# Shaping a nanobody against YtxJ

The target is the bacillithiol system redox-active protein YtxJ from Acidobacteriota.

Target sequence: MSQVSSSPQQTAKFNEVFDAGELEELFARSQAAPVVLFKHSLTCPISAYAYREMSRVSAVAVPEIALIIVQHARATANAIVERTGIRHETPQAIILHRGAPIWSASHYDITIDAVEQAVSDHG

Starting nanobody: EVQLVESGGGVVQPGRSLRLSCAASGFDLSSHPNHWVRQAPGKGLEWIGNIRDGGKTSYNPSLKSLVTISRDDSTNTLYLQMNSLRAEDTAIYYCARFDRLRSSGRTLFSTSWGKGTLVTVSS

The two are predicted to dock like this:
Amino acid sequence: MSQVSSSPQQTAKFNEVFDAGELEELFARSQAAPVVLFKHSLTCPISAYAYREMSRVSAVAVPEIALIIVQHARATANAIVERTGIRHETPQAIILHRGAPIWSASHYDITIDAVEQAVSDHG
Amino acid sequence: EVQLVESGGGVVQPGRSLRLSCAASGFDLSSHPNHWVRQAPGKGLEWIGNIRDGGKTSYNPSLKSLVTISRDDSTNTLYLQMNSLRAEDTAIYYCARFDRLRSSGRTLFSTSWGKGTLVTVSS
Repeated sequence: MSQVSSSPQQTAKFNEVFDAGELEELFARSQAAPVVLFKHSLTCPISAYAYREMSRVSAVAVPEIALIIVQHARATANAIVERTGIRHETPQAIILHRGAPIWSASHYDITIDAVEQAVSDHG
Repeated sequence: EVQLVESGGGVVQPGRSLRLSCAASGFDLSSHPNHWVRQAPGKGLEWIGNIRDGGKTSYNPSLKSLVTISRDDSTNTLYLQMNSLRAEDTAIYYCARFDRLRSSGRTLFSTSWGKGTLVTVSS
């Protein structure tokens, strides 16, 4: 059986964030390049949809997605609200650049294309 | 036109206190979250804290005990009180406003920055 010659698209790597110190490092990292935050609820069907969308985002466009699972890191999810002023929702994607939010989407507005376009428009 | 103008910087001895001002025009400070951010020589931007609707404040955990943010709505002026200043607090200090821009099903943000005011902590 001959080997199928293909180059599978690499997708963004989820990096789970557990505490406020890790969050501040992400804001700092956003000085150089856009950082994608994704708030996810393990018990929400809409969040499961958004998780599937985010898991298929191209690694070329978005090498990493910072994943905040609200059941694992409620204080970190709250810190994002305090830091950005963006009302908490799950699922919610927020893009940071230069230490500030530049884009957000929630629920069914979170799509592969929307996230990739937002990063490209601000990268 | 939105404008933010910082003032009150200068040379100050370690251990002393300093209050910075940010005069805002073209919008009411009470209607938007407003932030203080600093940049030490050769470093990236560091978020200090913000003041939001109802006068609520949040601070960078590493600076929380050293700073206080307040607002005077009658003069449309944002303040940063800094105490127990250290050499590492030498930086250009900026005030910033995160603007929400409406879009169909997704939210864009932009940031208005002041020109900055230099604080040098030196004996």

Every structure here, and every verdict on whether a replacement helps, harms or maintains binding, is computed rather than measured.

## CDR2 and the CDR3 backbone

Q: What does N50K+T107M do? Binder N50 hydrogen-bonds to the backbone of target E82, and binder T107 pairs backbone to backbone with target S104.

A: The variant is predicted to bind much worse, so the starting design remains the incumbent, the best design so far and the base for the next round. No reliable binding geometry emerges. Lysine may be too long to reproduce asparagine's bond, though either replacement could be responsible.

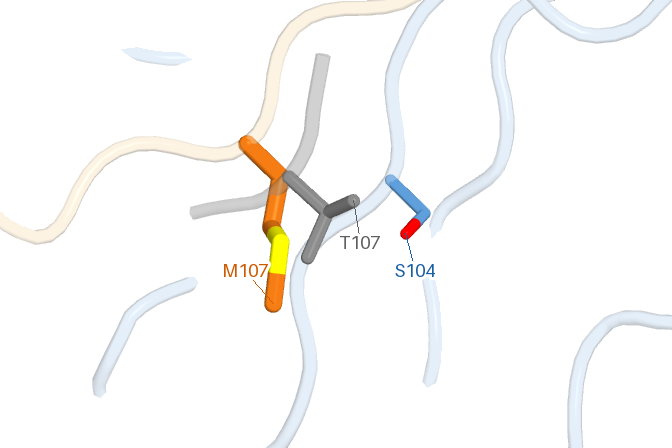
T107M near target S104, laid onto the earlier pose, with the old side chain gray, the new one orange and the target blue. The close-ups each come from a single predicted structure, whose polar contacts are dashed; some don't hold up in repeat predictions, and the text doesn't count them.

Q: What about H32L+L108I? Binder H32 in CDR1 has no lasting target contact, while L108 in CDR3 grazes target I102, W103 and H122.

A: This pair is predicted to strengthen binding and enters the incumbent. L32 still has no steady partner, and I108 only brushes target I102 and W103, so the contacts do not explain the gain.

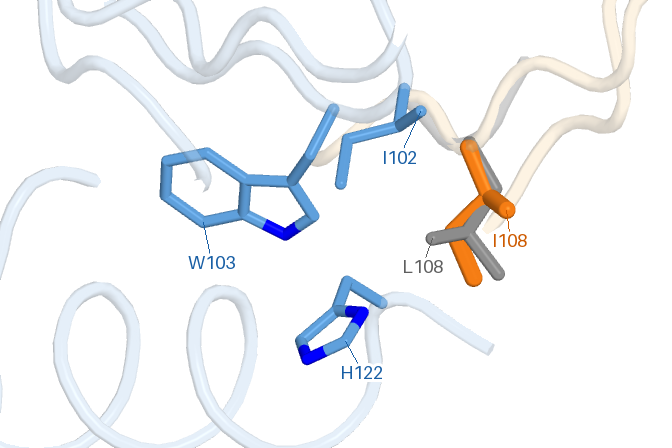
L108I beside target I102, W103 and H122.

Q: How does N50E+S58R fare? In CDR2, N50 bonds to the backbone of target E82, and S58 lightly touches the same residue.

A: It is predicted to weaken binding greatly and is dropped. The nanobody cannot be placed with confidence. Glutamate lacks asparagine's hydrogen-bond donor, which could matter beside backbone carbonyls, but the arginine may also interfere.

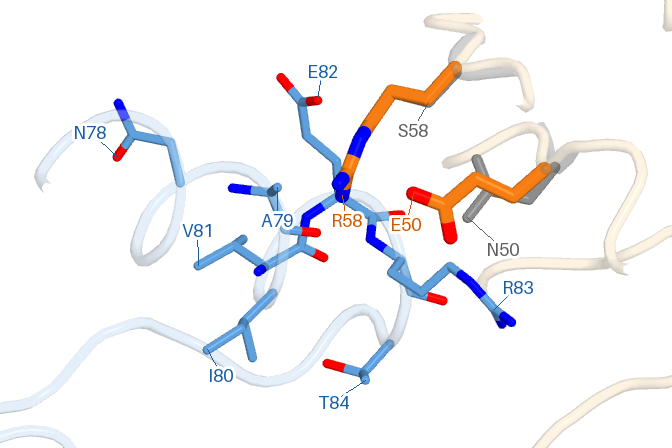
S58R and N50E laid onto the earlier pose, near target N78 through T84.

## Around target W103 and E82

Q: What follows from S58K+R106Y? Binder S58 grazes target E82, while R106 in CDR3 lies against target W103, D109 and A114 and bonds to the D109 backbone.

A: The design is predicted to bind worse, and the incumbent stays. K58 forms a salt bridge with target E82, and Y106 rests on target W103 and A105. However, the bond to target D109 disappears, as does binder R52's bond to the E82 backbone. A new charge pair may not repay what is disturbed around it.

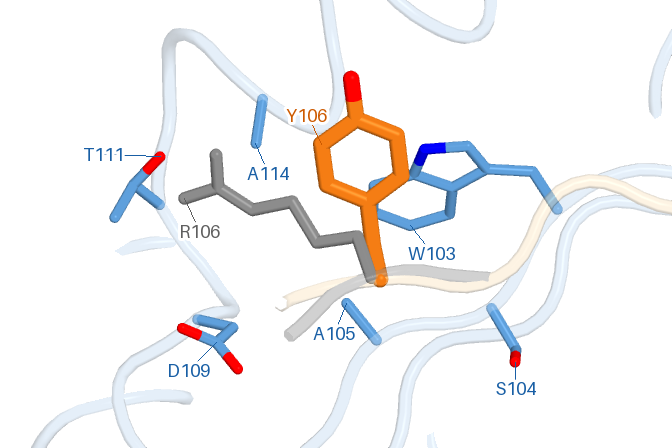
R106Y with target W103, A105, D109 and A114.

Q: What happens with F98L+F109Y in CDR3? F98 contacts target T84, A100 and P101. F109 sits against target I86, P101, I102 and W103, pairing its backbone with I102.

A: The result is predicted to bind much better and becomes the incumbent. Y109 keeps the phenylalanine's contacts and adds packing and a hydrogen bond with target S104. L98 retains only target P101, and binder L45 loses a backbone hydrogen bond to target Q31. Tyrosine plausibly suits a hydrophobic patch with a polar rim, although its contribution cannot be separated from the leucine's.

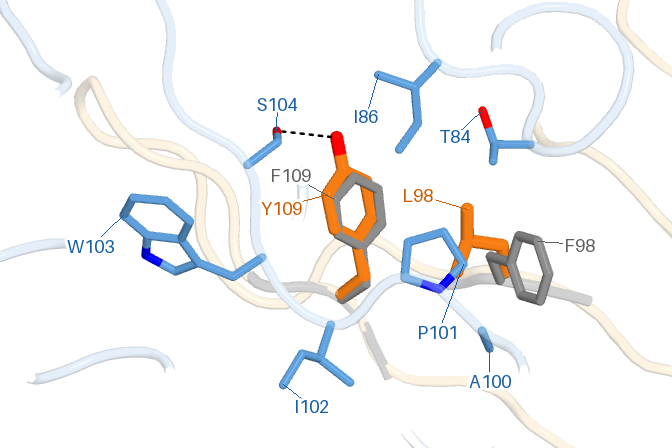
F109Y and F98L among target T84, I86 and A100 through S104.

Q: How does R106K+Y109V compare? Binder R106 spans target W103, D109 and A114, and Y109 covers target I86 and P101 through S104.

A: It is predicted to bind far worse and is discarded, with no dependable model of the complex. Valine has neither the ring nor the hydroxyl of tyrosine and probably leaves the patch poorly covered. The lysine may add to the loss.

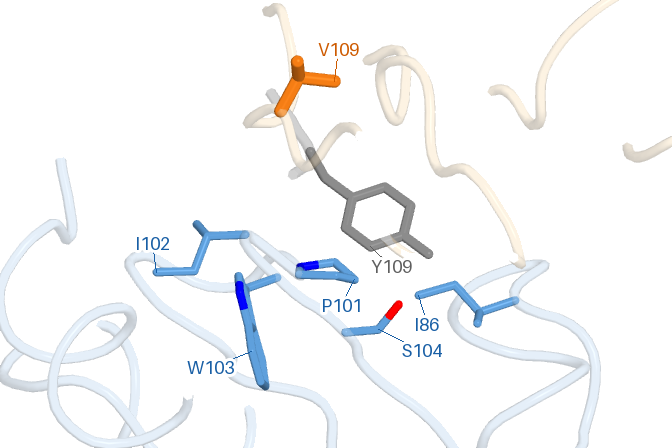
Y109V laid onto the earlier pose, with target I86 and P101 through S104.

Q: And N50Q+R106S? Binder N50 now bonds to the backbone of target E82 and R83, while R106 reaches target W103, D109 and A114.

A: These replacements are predicted to weaken binding, and neither is kept. Q50 bonds to the backbone of target V81 and E82 instead. Both it and binder W47 lean on E82, while binder R52 loses its bond there. S106 touches and hydrogen-bonds to target W103 alone. Glutamine's extra carbon may push the CDR2 bonding pattern out of register.

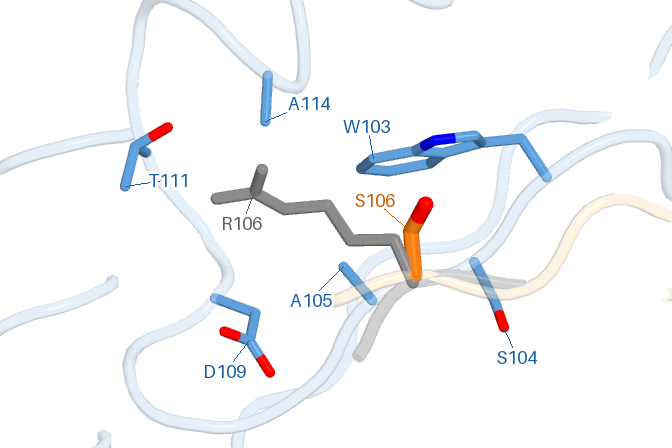
R106S near target W103, D109 and A114.

Q: What is the effect of R52Y+T107H? R52 in CDR2 rests against target E82 and bonds to its backbone, and binder T107 pairs with target S104.

A: The variant is predicted to bind much worse, leaving the incumbent in place. The nanobody shifts, with Y52 bonding to the backbone of target V81 and contacting target G85. H107 preserves the backbone pairing. A rigid ring may be a poor substitute for flexible arginine at this helix end, though histidine could also drive the shift.

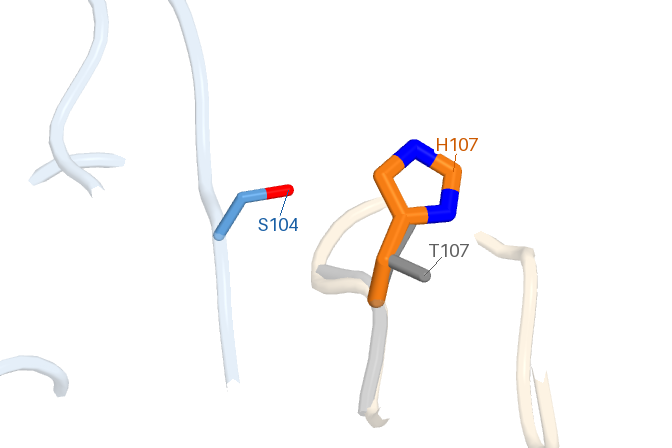
T107H beside target S104.

Q: What comes of S103T+R106G in CDR3? Binder S103 has no steady partner, whereas R106 contacts target W103, D109 and A114.

A: This round is predicted to weaken binding and is not carried forward. G106 only skims target W103, S104 and A105, while binder G105 gains a backbone hydrogen bond to W103. With contacts both lost and gained, and threonine arriving too, the cause is uncertain.

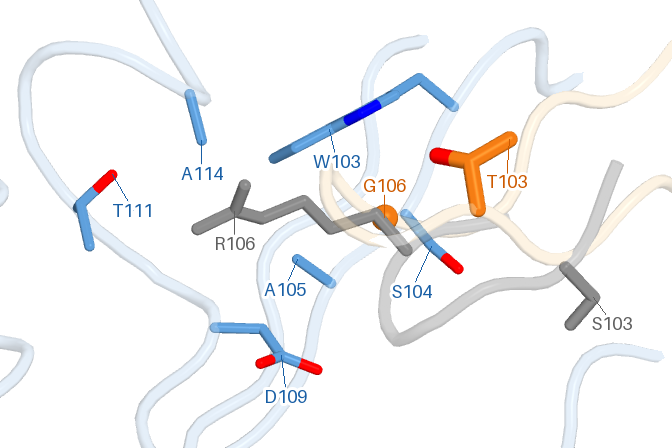
R106G and S103T with target W103, S104, A105 and D109.

## The target helix end and neighbouring strand

Q: How does P33N+S58K turn out? P33 in CDR1 brushes target T84 and G85, and binder S58 lies against target E82.

A: It is predicted to bind far worse and is set aside. No trustworthy arrangement is found. Both rounds containing S58K have lost ground, which suggests that a small residue fits better there, but neither tests it alone.

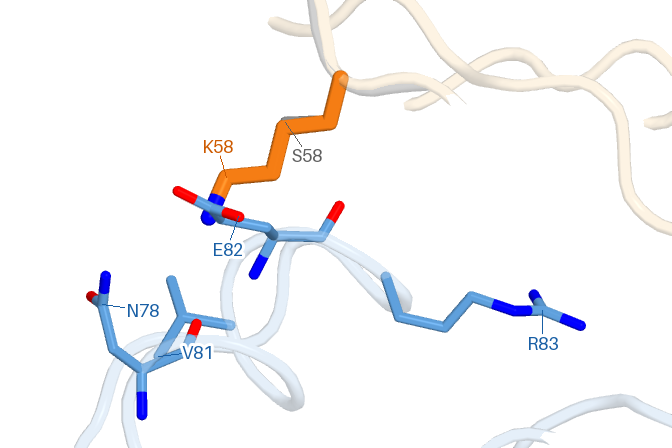
S58K laid onto the earlier pose, near target N78, V81, E82 and R83.

Q: What does N50Y+R106H bring? Binder N50 bonds to the backbone of target E82 and R83, and R106 to that of target D109.

A: The pair is predicted to weaken binding sharply, so the incumbent holds. The complex is too uncertain for new contacts to be read. A bulky ring probably cannot reproduce asparagine's short-range bonds, consistent with the losses in rounds that put lysine, glutamate or glutamine there.

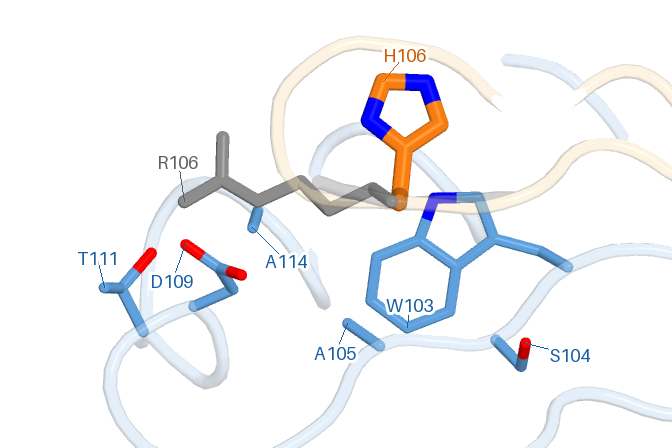
R106H with target W103, D109 and A114.

Q: What of L98I+Y109I? Binder L98 touches target P101, and Y109 covers target I86 and P101 through S104.

A: This design is predicted to bind much worse and is dropped, having no convincing placement. As with valine, the likely difficulty is that isoleucine at binder position 109 offers neither a broad aromatic face nor a hydroxyl.

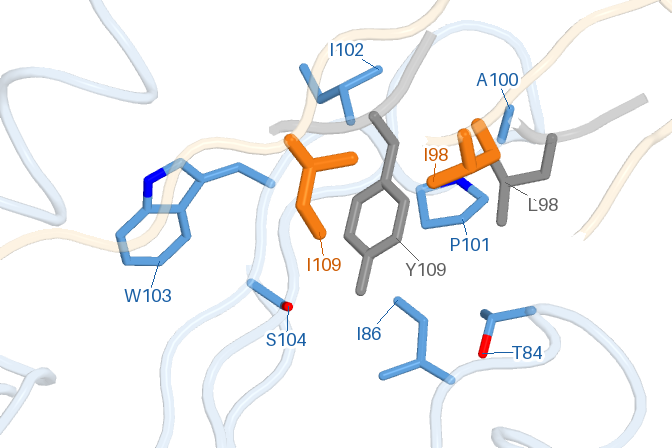
Y109I and L98I among target I86, P101, I102, W103 and S104.

Q: How does the nanobody respond to P33Y+G105K? Its P33 grazes target T84 and G85, and G105 in CDR3 grazes target D109.

A: It is predicted to bind far worse, and neither replacement survives. Its position on the target is unresolved. Both replacements add bulk close to the target surface, so crowding is one possible cause, and altered loop shape is another.

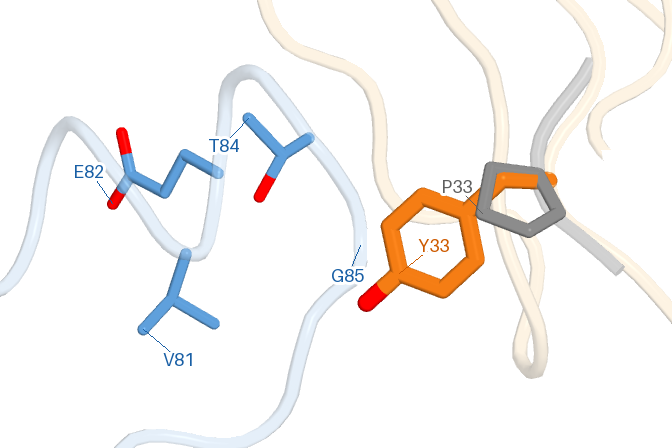
P33Y near target V81, E82, T84 and G85.

Q: What results from L98I+T107A? Binder L98 rests on target P101, and T107 pairs with the backbone of target S104.

A: The combination is predicted to weaken binding, and the incumbent is unchanged. Both local contacts persist, but binder N50 loses its bond to target R83, and binder S58 its packing against target E82. Changes in CDR3 may therefore affect how CDR2 sits. The loss is milder than with L98I+Y109I, which points to Y109I as the larger problem in that round.

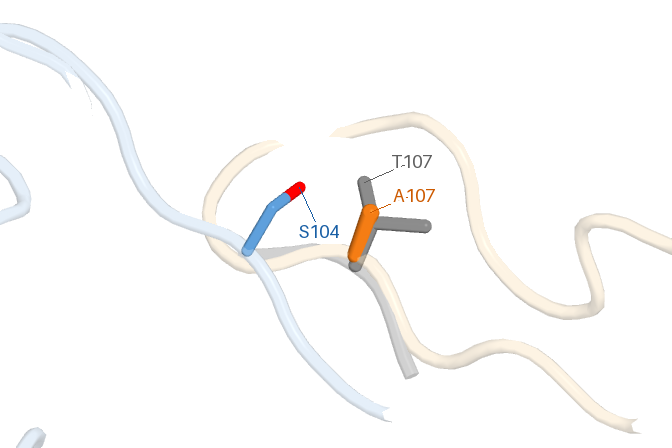
T107A beside target S104.

## The CDR1 and CDR3 periphery

Q: What does P33A+R100E+R106G do? Binder P33 brushes target T84 and G85, R100 in CDR3 has no steady contact, and R106 touches target W103, D109 and A114.

A: The trio is predicted to strengthen binding and joins the incumbent. A33 grazes target T84, G106 skims target W103 through A105, and binder T111 gains packing against target A100. R106G also appeared in a losing round, so its companions seem to matter, and the arginine's contacts appear dispensable here. Smaller side chains or reduced positive charge may let the loops settle differently, but no single replacement can be credited.

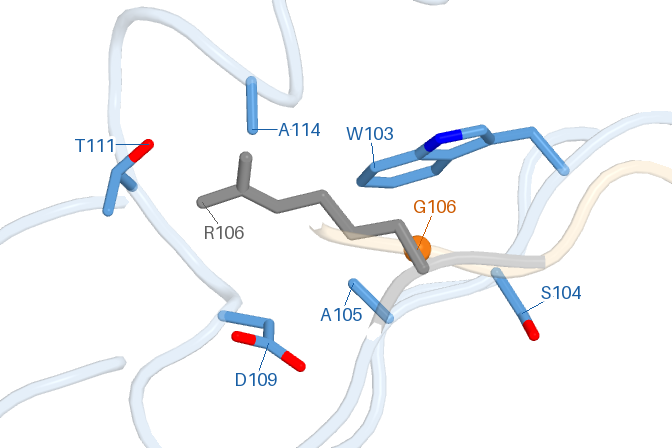
R106G near target W103, S104, A105 and D109.

Q: How does S31L+S103I fare? Neither binder serine, in CDR1 and CDR3 respectively, keeps a steady contact with the target.

A: The variant is predicted to bind much worse and is rejected. Neither new side chain finds a partner, yet binder W47 loses its packing with target E24, and binder T111 with target A100. The larger, hydrophobic residues may act indirectly by reshaping the loops.

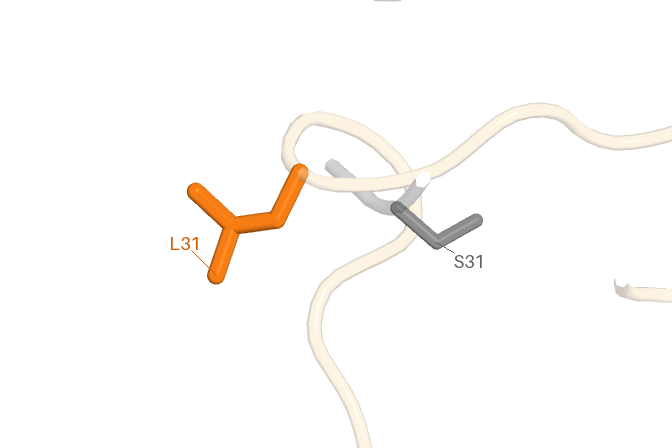
S31L with the old binder laid onto the new pose and no target residue near enough to draw.

Q: And N34D+L101R? Binder N34 in CDR1 and L101 in CDR3 also lack lasting target contacts.

A: The design is predicted to bind about as well as the incumbent, which stays. Neither new residue engages the target, which may be why the charges are tolerated. Binder T111 again loses its contact with target A100, suggesting that this contact is not decisive.

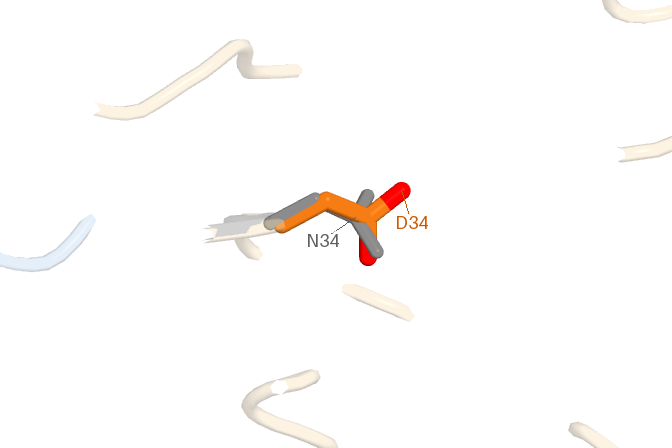
N34D, with no target residue close enough to show.

## What the target asks of a binder

The best design carries H32L+P33A+F98L+R100E+R106G+L108I+F109Y. It is predicted to bind much better than the starting nanobody, and its interface is modelled with confidence.

Final nanobody: EVQLVESGGGVVQPGRSLRLSCAASGFDLSSLANHWVRQAPGKGLEWIGNIRDGGKTSYNPSLKSLVTISRDDSTNTLYLQMNSLRAEDTAIYYCARLDELRSSGGTIYSTSWGKGTLVTVSS

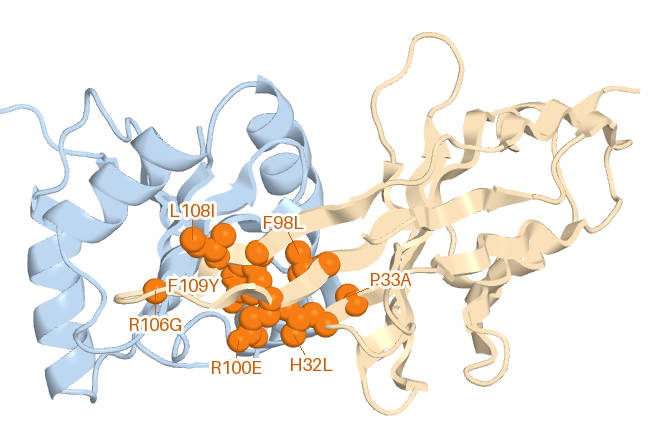
The final complex, with the target pale blue, the binder pale orange and the side chains that differ from the start as orange spheres.

The predictions favor a binder that holds two neighbouring sites, although replacements always came in groups, so preferences at single positions are inferences. At the target strand, they favor an aromatic residue at binder position 109. Tyrosine there covers target I86 and P101 through S104, pairs with the I102 backbone and hydrogen-bonds to S104. Beside it, binder L98 supplies a hydrophobic contact with target P101, and binder T107 pairs with the backbone of target S104.

At the target helix end, they favor a short amide at binder position 50 for the backbone of target E82 and R83, arginine at 52 for target E82 and G85, and a small serine at 58. Framework W47, never varied, lies against target E24 and R83.

The predictions argue against branched aliphatic residues at binder position 109, larger residues at 33, 50 and 58, and a salt bridge to target E82 that comes at the expense of backbone bonds. Added bulk at binder positions 31 and 103 also calls for caution, even though neither steadily touches the target.